Side-chain replacements in a nanobody against a GCN5-related N-acetyltransferase domain

The surface covered by this nanobody combined a helical face, parts of several strands and a loop where proline and alanine lay among charged residues. It belonged to a GCN5-related N-acetyltransferase domain protein from Planctomycetia. All structures and binding outcomes described here were computed by a predictive model, not measured.

Target sequence: MQPSITIRMSTAEDAKAVATVFRVAFAPLRAIYRPSEHTAARQPLGQQEGTRLVAELDQQVVATVQFDSHEDYLHVIGLAVHPQHQQKGIARRLLDWIDSQALSAGRTAIVLRTIEQTGNVPVFERLGFRSIDEGVSDRFESGIYPELYEVKMRRTISSPIGKVPRELP

Starting nanobody: QVQLQESGGGLVQPGGSLRLSCAASGSIEGIYTMGWYRQAPGKQRELVAAIEYDGGTDYADSVKGRFTISRDNAKNTVYLQMNSLKPEDTAVYYCTAYDEVRPVFYWGQGTQVTVSS

Predicted structure:
């Protein structure tokens, strides 16, 4: 029997659960990268938070993702799945929900950035993304790598016929 | 939505000690890293020390062995113990907090540390 996964917009009451998911999901990455002094010294003015989704399994928040809207695409930020619930299709479910939003808004793609040294590029490739740009990161630094590379990845939304958007609550 | 309140700066003689404190309040659930940057007149801000939620620490080379960062997660407060102070440590010290969820850095207003005879 497959567990029932519910995807919904986050509320303020989710803040602790979301932080817990981030903390545990990102633990293996902490040795690889952290925000750089350059990023810390340069704080963007007027930046808005994007829309946040959570995935619930048995009424527990087990994954989260943020996205914001750009002219041609939606930008995906901070996709995190609790380690004990990985490889259950939860990331794909969250991204499919976002595909529906991008399509409804007239966008044809979703875009994200990842750090090459984390090994996450192949993970996103299996989720339908492809690399479209790469550069030396000035936003992140590492205690074990002399340079980190940021990879911009894009997933084109191919056909609306094969996907039925969910109605939002 | 996050406020950082520094305290503990002041004037001290070379070789002396100070302890800085920074308390975080507000929407703090996503804060993973807290730390201290400093800025001397005419210079860029530089990292002094950082501490992660799980206790991992990092220090600038210029302060290793003299400064110790620590954190009380129950009080959402970070401390910087500064020993063996030198005139080159004179700067405004800024508390920082990184919220990994949003993601965004927050900054305190700064506290002056002056090391002078």
């Amino acid at each position: 029997m497959q567990p029932s996964i519910t995807i919904r917009m986050s509320t303020a009451e989710d803040a602790k659960a979301v932080a817990t998911v981030f903390r545990v999901a990102f633990a293996p990455l902490r040795a690889i990268y952290r925000p750089s002094e350059h990023t810390a010294a340069r704080q963007p003015l007027g930046q808005q938070e994007g829309t946040r989704l959570v995935a619930e399994l048995d009424q527990q928040v087990v994954a989260t993702v943020q996205f914001d809207s750009h002219e041609d695409y939606l930008h995906v930020i901070g996709l995190a799945v609790h380690p004990q619930h990985q490889q259950k299709g939860i990331a794909r479910r969250l991204l499919d929900w976002i595909d529906s939003q991008a399509l409804s808004a007239g966008r044809t793609a979703i875009v994200l950035r990842t750090i090459e040294q984390t090994g996450n590029v192949p993970v996103f490739e299996r989720l339908g993304f492809r690399s479209i740009d790469e550069g030396v990161s000035d936003r992140f630094e590492s205690g074990i790598y002399p340079e980190l590379y940021e990879v911009k990845m894009r997933r084109t939304i191919s056909s609306p016929i094969g996907k039925v958007p969910r109605e939002l609550p | 939505q996050v406020q950082l309140q520094e305290s503990g700066g002041g004037l001290v003689q070379p070789g002396g000690s100070l302890r800085l404190s920074c308390a975080a309040s507000g929407s703090i659930e996503g804060i993973y890293t807290m730390g201290w940057y400093r800025q001397a007149p005419g210079k860029q801000r530089e990292l002094v020390a950082a501490i992660e939620y799980d206790g991992g620490t990092d220090y600038a080379d210029s302060v290793k062995g003299r400064f110790t960062i620590s954190r009380d997660n129950a009080k959402n407060t970070v401390y910087l113990q500064m020993n063996s102070l030198k005139p080159e440590d004179t700067a405004v010290y800024y508390c920082t907090a990184y919220d990994e969820v949003r993601p965004v850095f927050y900054w305190g207003q700064g506290t002056q540390v002056t090391v002078s005879s």

Numbering runs sequentially along each chain rather than by an antibody scheme. Replacements were made in the binder's three complementarity-determining regions (CDRs), and residues are the binder's unless assigned to the target. Each variant was built from, and compared with, the current lead, initially the starting nanobody.

1. The first variant combined p.Tyr53Trp and p.Gly56Gln in CDR2. Tyr53 lay against target Arg23, while Gly56 had no steady partner. The pair was predicted to bind worse. Trp53 still met the same arginine and Gln56 found no lasting contact, so the added bulk apparently offered nothing new.

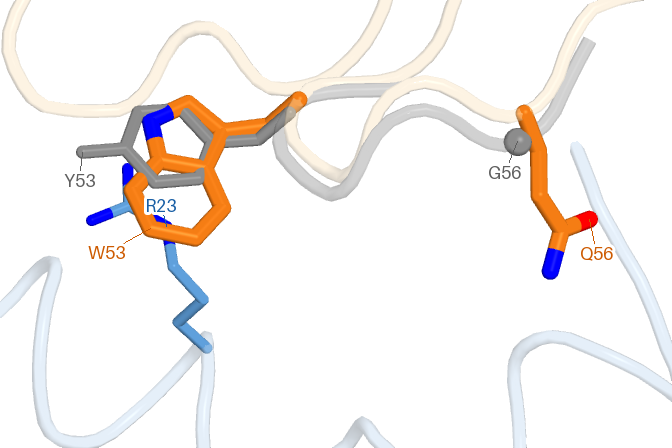
The p.Tyr53Trp and p.Gly56Gln replacements with target Arg23, showing old side chains in gray, new ones in orange and target residues in blue. Each close-up shows one of several predicted models, with close polar atoms joined by dashes; a bond that most other predictions lack is treated as absent in the text.

2. The replacement p.Glu52Asp shortened a CDR2 acid that made no steady target contact. The calculation disfavored it. Asp52 also went unpartnered, and the backbone hydrogen bond from Phe105 to target Gln43 disappeared, suggesting an indirect effect.

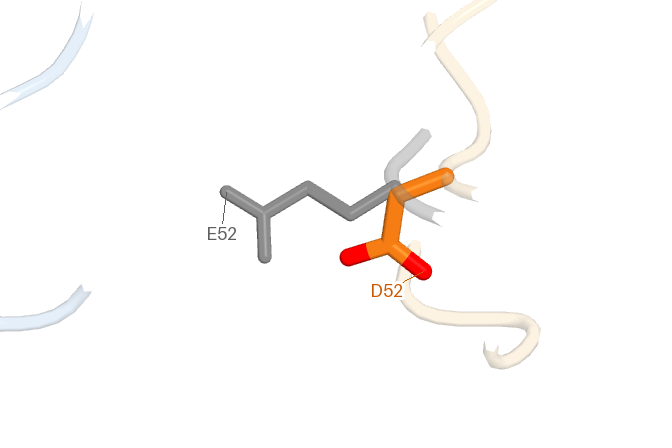
The p.Glu52Asp replacement, with no target residue near enough to draw.

3. Next, p.Tyr53Arg accompanied p.Phe105Met in CDR3. Tyr53 touched target Arg23, and Phe105 covered target Pro35, Thr39 and Ala40. Predicted binding worsened. Arg53 put a positive charge beside target Arg23, Met105 kept only target Pro35 and Ala40, and backbone hydrogen bonds to target Gln43 and Gln66 were lost. Repulsion, thinner packing or both may have been responsible.

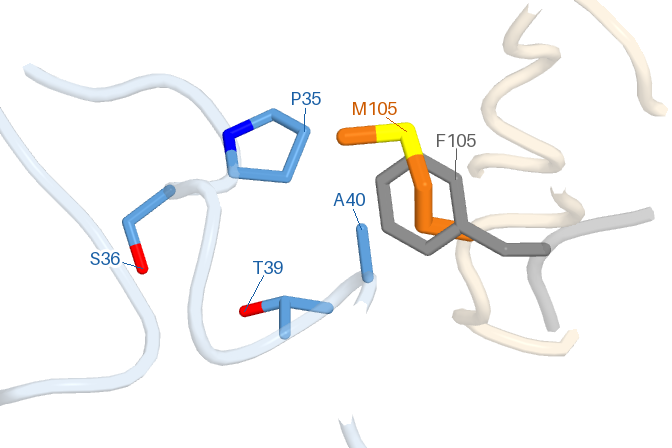
The p.Phe105Met replacement with target Pro35, Ser36, Thr39 and Ala40.

4. The replacements p.Tyr32Arg in CDR1 and p.Phe105Ile removed two rings, one resting on target Arg30 and the other on target Pro35, Thr39 and Ala40. This variant was strongly disfavored, and no reliable complex emerged. Arginine may have repelled target Arg30, and branched isoleucine may have fitted the loop poorly.

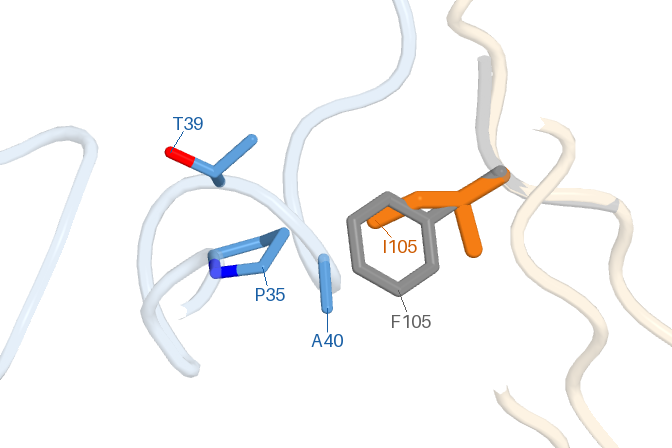
The p.Phe105Ile replacement, overlaid on the earlier pose, with target Pro35, Thr39 and Ala40.

5. Here p.Thr33Lys in CDR1 joined p.Tyr53Trp and p.Gly56Gln. Of the original residues, only Tyr53 had a steady partner, target Arg23. The combination was predicted to bind worse. Trp53 kept that contact, Gln56 hydrogen-bonded to target Arg34, and Glu29 gained a backbone hydrogen bond to target Arg23. These gains did not explain the result.

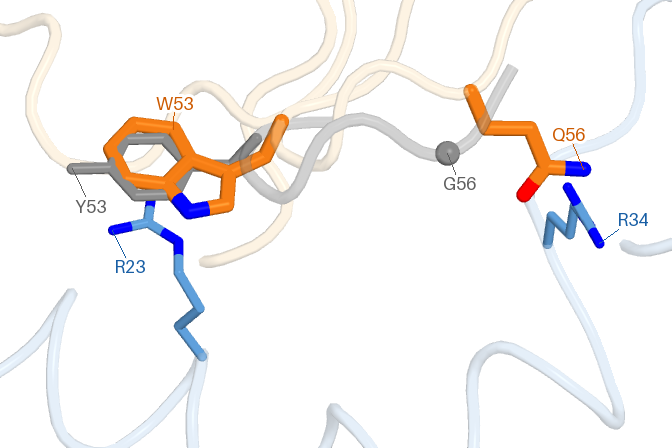
The p.Tyr53Trp and p.Gly56Gln replacements with target Arg23 and Arg34.

6. On its own, p.Thr33Lys replaced the unpartnered threonine with a long, positive side chain. It was disfavored by the calculation. Lys33 found no steady contact, and the salt bridge between Asp58 and target Arg34 vanished, a loss that may account for the decline.

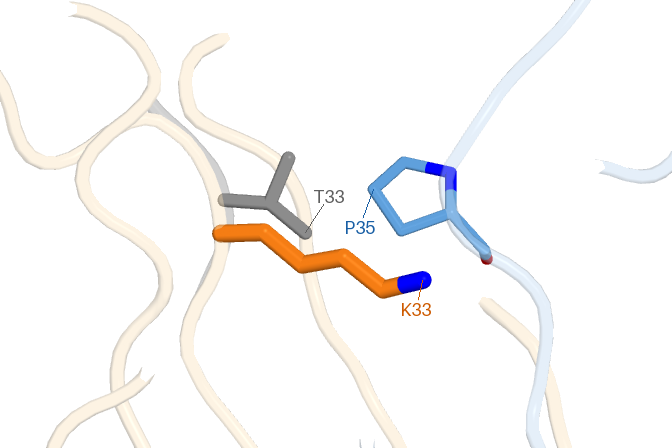
The p.Thr33Lys replacement with target Pro35.

7. This variant carried p.Tyr32Asn with p.Glu100Met and p.Val101Tyr in CDR3. Tyr32 rested on target Arg30, Glu100 formed a salt bridge with it, and Val101 nestled against target Ala19 and Phe22. Predicted binding was far worse, and the binder could not be placed with confidence. Loss of the charge pair and crowding by Tyr101 were both plausible causes.

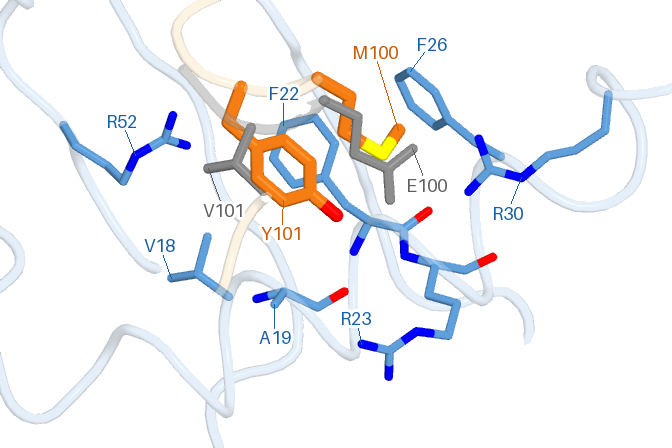
The p.Val101Tyr and p.Glu100Met replacements, overlaid on the earlier pose, with target Val18, Ala19, Phe22, Arg23, Phe26, Arg30 and Arg52.

8. The replacements p.Thr33Lys, p.Asp58Lys and p.Phe105His spanned all three CDRs. Thr33 lacked a partner, Asp58 paired with target Arg34, and Phe105 covered target Pro35, Thr39 and Ala40. The variant was predicted to bind better and became the current lead. Lys33 formed a salt bridge with target Glu37 and a hydrogen bond to the backbone of target Pro35. Lys58 paired with target Glu141, His105 lay against target Ala40 and Gln43, and Tyr32 and framework Tyr37 gained hydrogen bonds to the target loop. Better charge matching probably contributed, although Lys33, disfavored alone, seemed to depend on its companions.

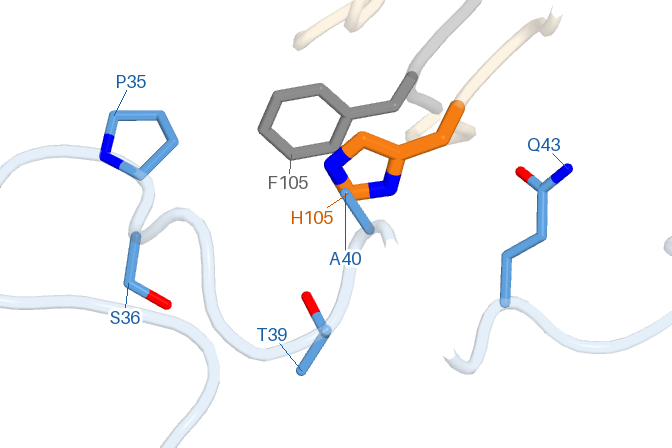
The p.Phe105His replacement with target Pro35, Ser36, Thr39, Ala40 and Gln43.

9. The charge reversal p.Glu100Arg came with p.His105Phe. Glu100 touched target Phe22 and paired with target Arg30, while His105 met target Ala40 and Gln43. The calculation strongly disfavored the variant and gave no dependable arrangement. Since earlier complexes had accommodated Phe105, repulsion between Arg100 and target Arg30 was the likelier cause, though it was not isolated.

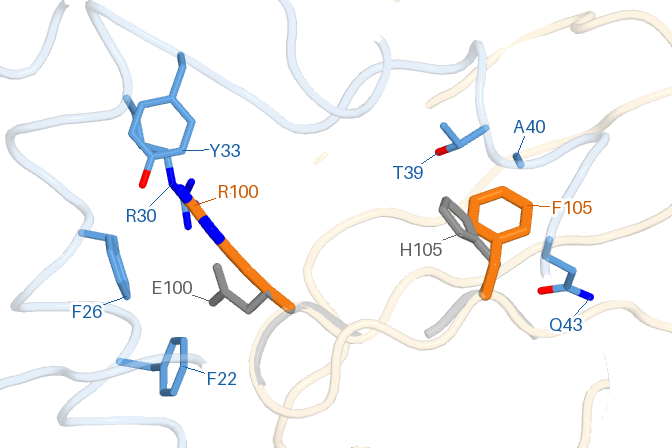
The p.His105Phe and p.Glu100Arg replacements, overlaid on the earlier pose, with target Phe22, Phe26, Arg30, Tyr33, Thr39, Ala40 and Gln43.

10. Two CDR3 valines were enlarged by p.Val101Phe and p.Val104Ile. Val101 touched target Phe22 and made a backbone hydrogen bond to target Arg52, and Val104 touched target Gln47. The pair was predicted to bind far worse. Its placement was uncertain, perhaps because one or both sites lacked room for a larger group.

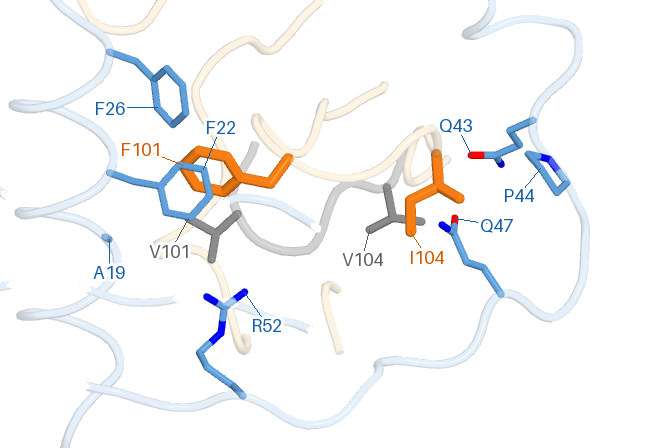
The p.Val101Phe and p.Val104Ile replacements, overlaid on the earlier pose, with target Ala19, Phe22, Phe26, Gln43, Pro44, Gln47 and Arg52.

11. Another variant combined p.Glu29Tyr, p.Tyr53His and p.Tyr98Asn, one in each CDR. Glu29 lay along target Ala15 and Lys16, Tyr53 on target Arg23, and Tyr98 on target Pro35. Predicted binding fell sharply, leaving no trustworthy contacts to inspect. Aromatic rings stack well on proline, so losing Tyr98 may have mattered, but so may either other change.

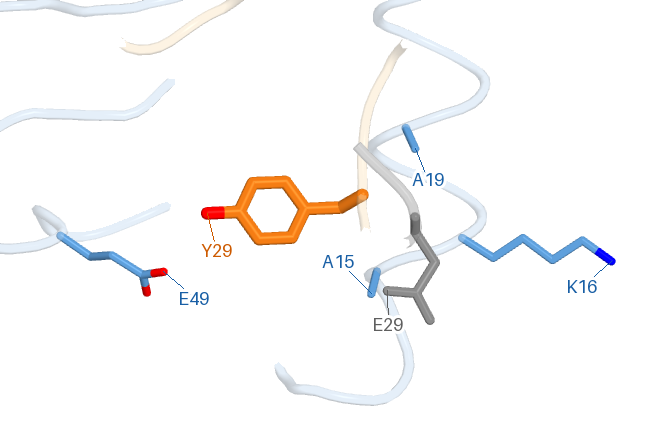
The p.Glu29Tyr replacement, overlaid on the earlier pose, with target Ala15, Lys16, Ala19 and Glu49.

12. The next set was p.Ile31Phe, p.Tyr32Val and p.Glu100Asp. Ile31 grazed target Arg23, Tyr32 engaged target Arg30, Arg34 and Pro35, and Glu100 met target Phe22 and Arg30. The calculation heavily disfavored the set and yielded no convincing complex. Possible reasons included the bulk of Phe31, the missing tyrosine ring and the shorter reach of aspartate.

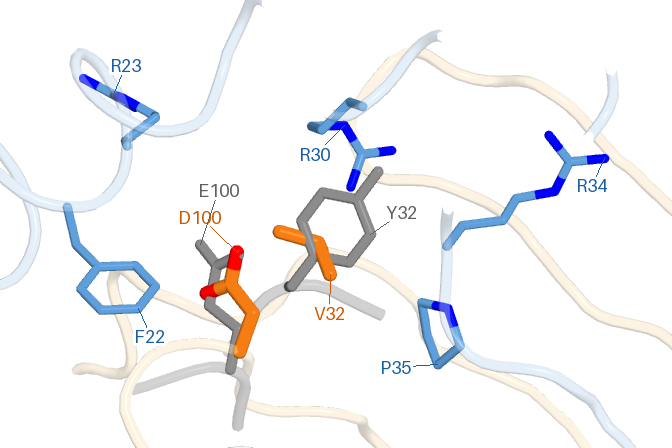
The p.Tyr32Val and p.Glu100Asp replacements with target Phe22, Arg23, Arg30, Arg34 and Pro35.

13. Both p.Glu52Asp and p.Arg102Lys preserved charge. Glu52 by now paired with target Arg34, and Arg102 in CDR3 with target Glu49. Favored by the calculation, this variant became the current lead. Asp52 kept its salt bridge. Lys102 lost its own, but still touched target Glu49 and retained a backbone hydrogen bond to target Gln66. Target Glu37 gained packing from Ala50 and a salt bridge from Lys58, while losing a hydrogen bond from Tyr37. The shorter acid, disfavored when unpartnered, may now have let CDR2 settle closer, although neither replacement could be credited alone.

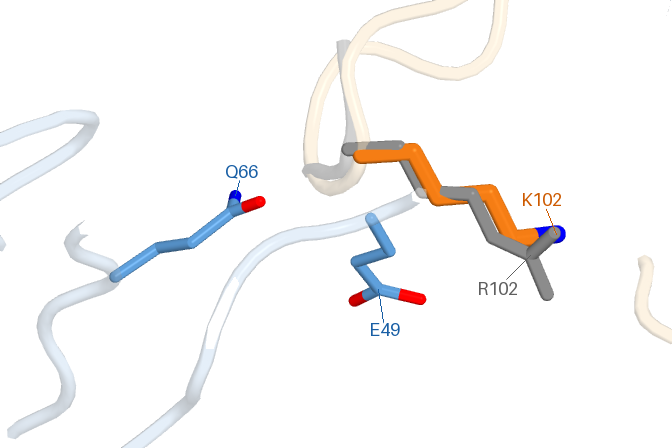
The p.Arg102Lys replacement with target Glu49 and Gln66.

14. Tried singly, p.Tyr53Trp enlarged the ring lying against target Arg23. Predicted binding was essentially unchanged, and Tyr53 stayed. Tryptophan made the same contact, suggesting that either flat ring suited the arginine.

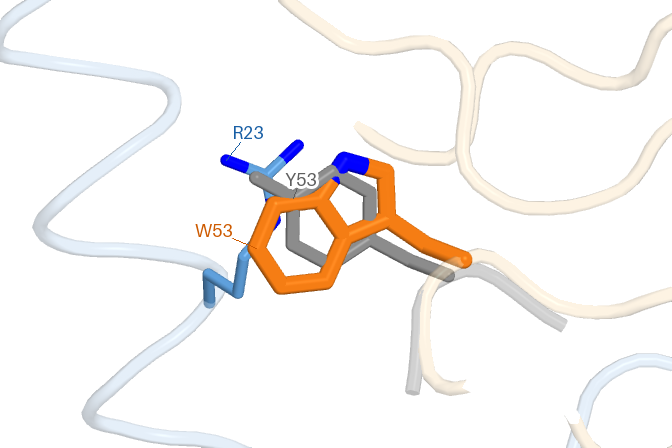
The p.Tyr53Trp replacement with target Arg23.

15. The replacement p.Lys33Ile removed the amine that bonded to target Glu37 and the backbone of target Pro35. The calculation showed no clear preference, so Lys33 remained. Ile33 touched only the proline, and Tyr32 and Ala50 each lost a packing contact. Framework Trp107 newly reached target Pro44, perhaps compensating.

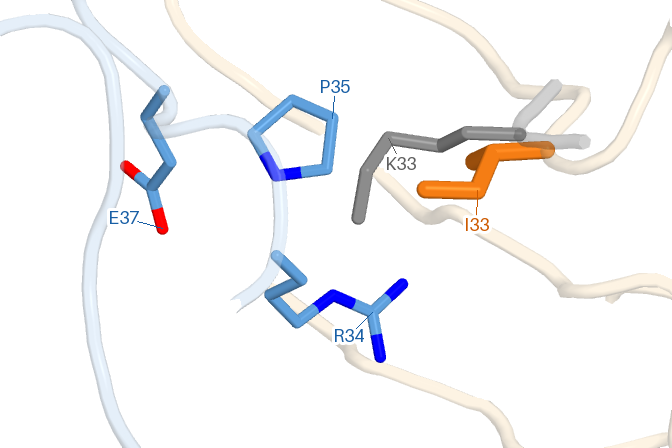
The p.Lys33Ile replacement with target Arg34, Pro35 and Glu37.

16. Together, p.Tyr32Gly and p.Tyr98Arg replaced both tyrosines touching target Pro35, of which Tyr32 also covered target Arg30. The variant was predicted to bind far worse and had no well-defined position on the target. Stripping both rings from the proline probably removed important packing.

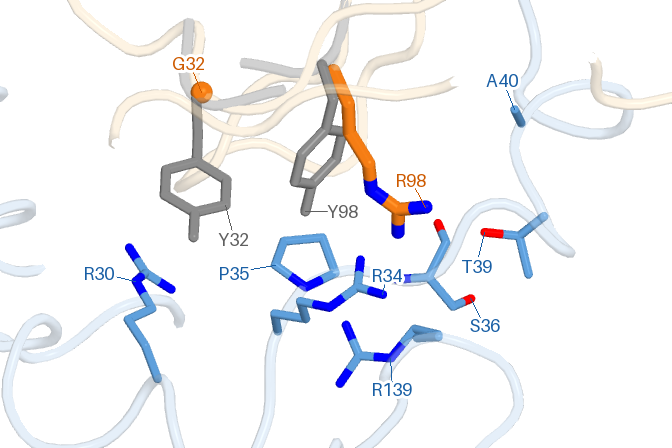
The p.Tyr98Arg and p.Tyr32Gly replacements, overlaid on the earlier pose, with target Arg30, Arg34, Pro35, Ser36, Thr39, Ala40 and Arg139.

17. Alone, p.Gly56Gln added a side chain where glycine had no steady contact. The variant was predicted to bind better and became the current lead. Gln56 lay against target Arg34. Because earlier combinations containing Gln56 were disfavored, its benefit probably depended on the surrounding residues, perhaps on Asp52 holding that arginine in place.

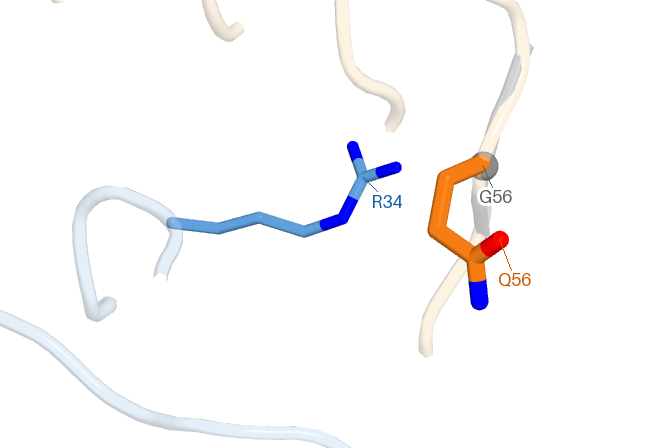
The p.Gly56Gln replacement with target Arg34.

18. This variant carried p.Gln56Trp, p.Tyr98Leu and p.His105Phe. Gln56 touched target Arg34, Tyr98 touched target Pro35, and His105 covered target Thr39 and Ala40, hydrogen-bonding to the threonine. The calculation strongly disfavored it. Trp56 met target Arg34 and Glu141, Leu98 met target Pro35 and Thr39, and Phe105 met target Ala40 and Gln43, with a backbone hydrogen bond to the latter. However, the histidine's hydrogen bond disappeared, Val101 lost its backbone bond to target Gln66, and Trp107 released target Ala40. The new contacts apparently did not offset these losses.

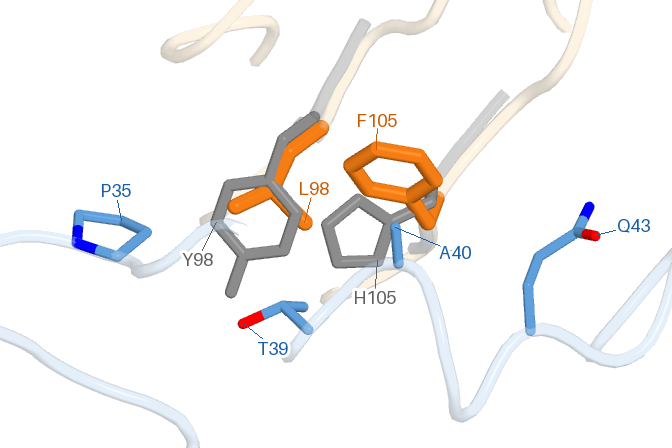
The p.His105Phe and p.Tyr98Leu replacements with target Pro35, Thr39, Ala40 and Gln43.

The best design overall was variant 17, carrying p.Thr33Lys, p.Glu52Asp, p.Gly56Gln, p.Asp58Lys, p.Arg102Lys and p.Phe105His. It was predicted to bind far better than the starting nanobody, through a confidently modelled interface.

Final sequence: QVQLQESGGGLVQPGGSLRLSCAASGSIEGIYKMGWYRQAPGKQRELVAAIDYDGQTKYADSVKGRFTISRDNAKNTVYLQMNSLKPEDTAVYYCTAYDEVKPVHYWGQGTQVTVSS

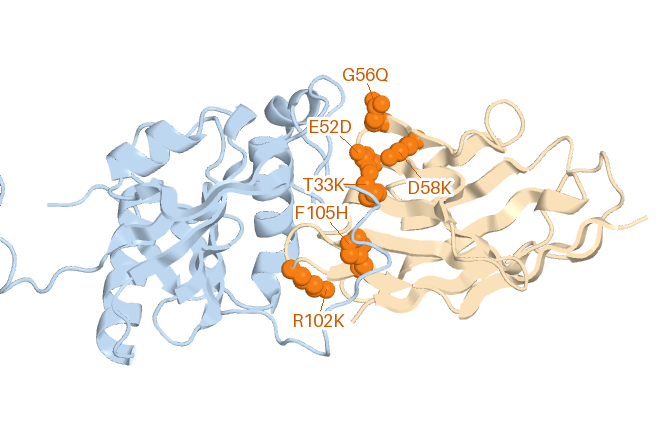
The whole final complex, with the target pale blue, the binder pale orange and side chains that differ from the start as orange spheres.

Against this target, the predictions favored a core of aromatic Tyr32 and Tyr98 on target Pro35, acidic Glu100 paired with target Arg30, and compact Val101 against target Phe22. Every variant altering that core was strongly disfavored, although each carried several replacements. Backbone hydrogen bonds from CDR3 to target Arg52 and Gln66, and framework Tyr37 and Trp107 on target Ala40, supported the modelled interface.

Around the core, the predictions favored complementary side chains: Asp52, Asp54 and Gln56 surrounding target Arg34, Lys58 reaching target Glu37 and Glu141, and polar, aromatic His105 beside target Thr39. Position 33 accepted lysine or isoleucine, and position 53 tyrosine or tryptophan. The predictions argued against combinations that placed positive charge beside target Arg23 or Arg30, enlarged the CDR3 valines or removed the rings around target Pro35.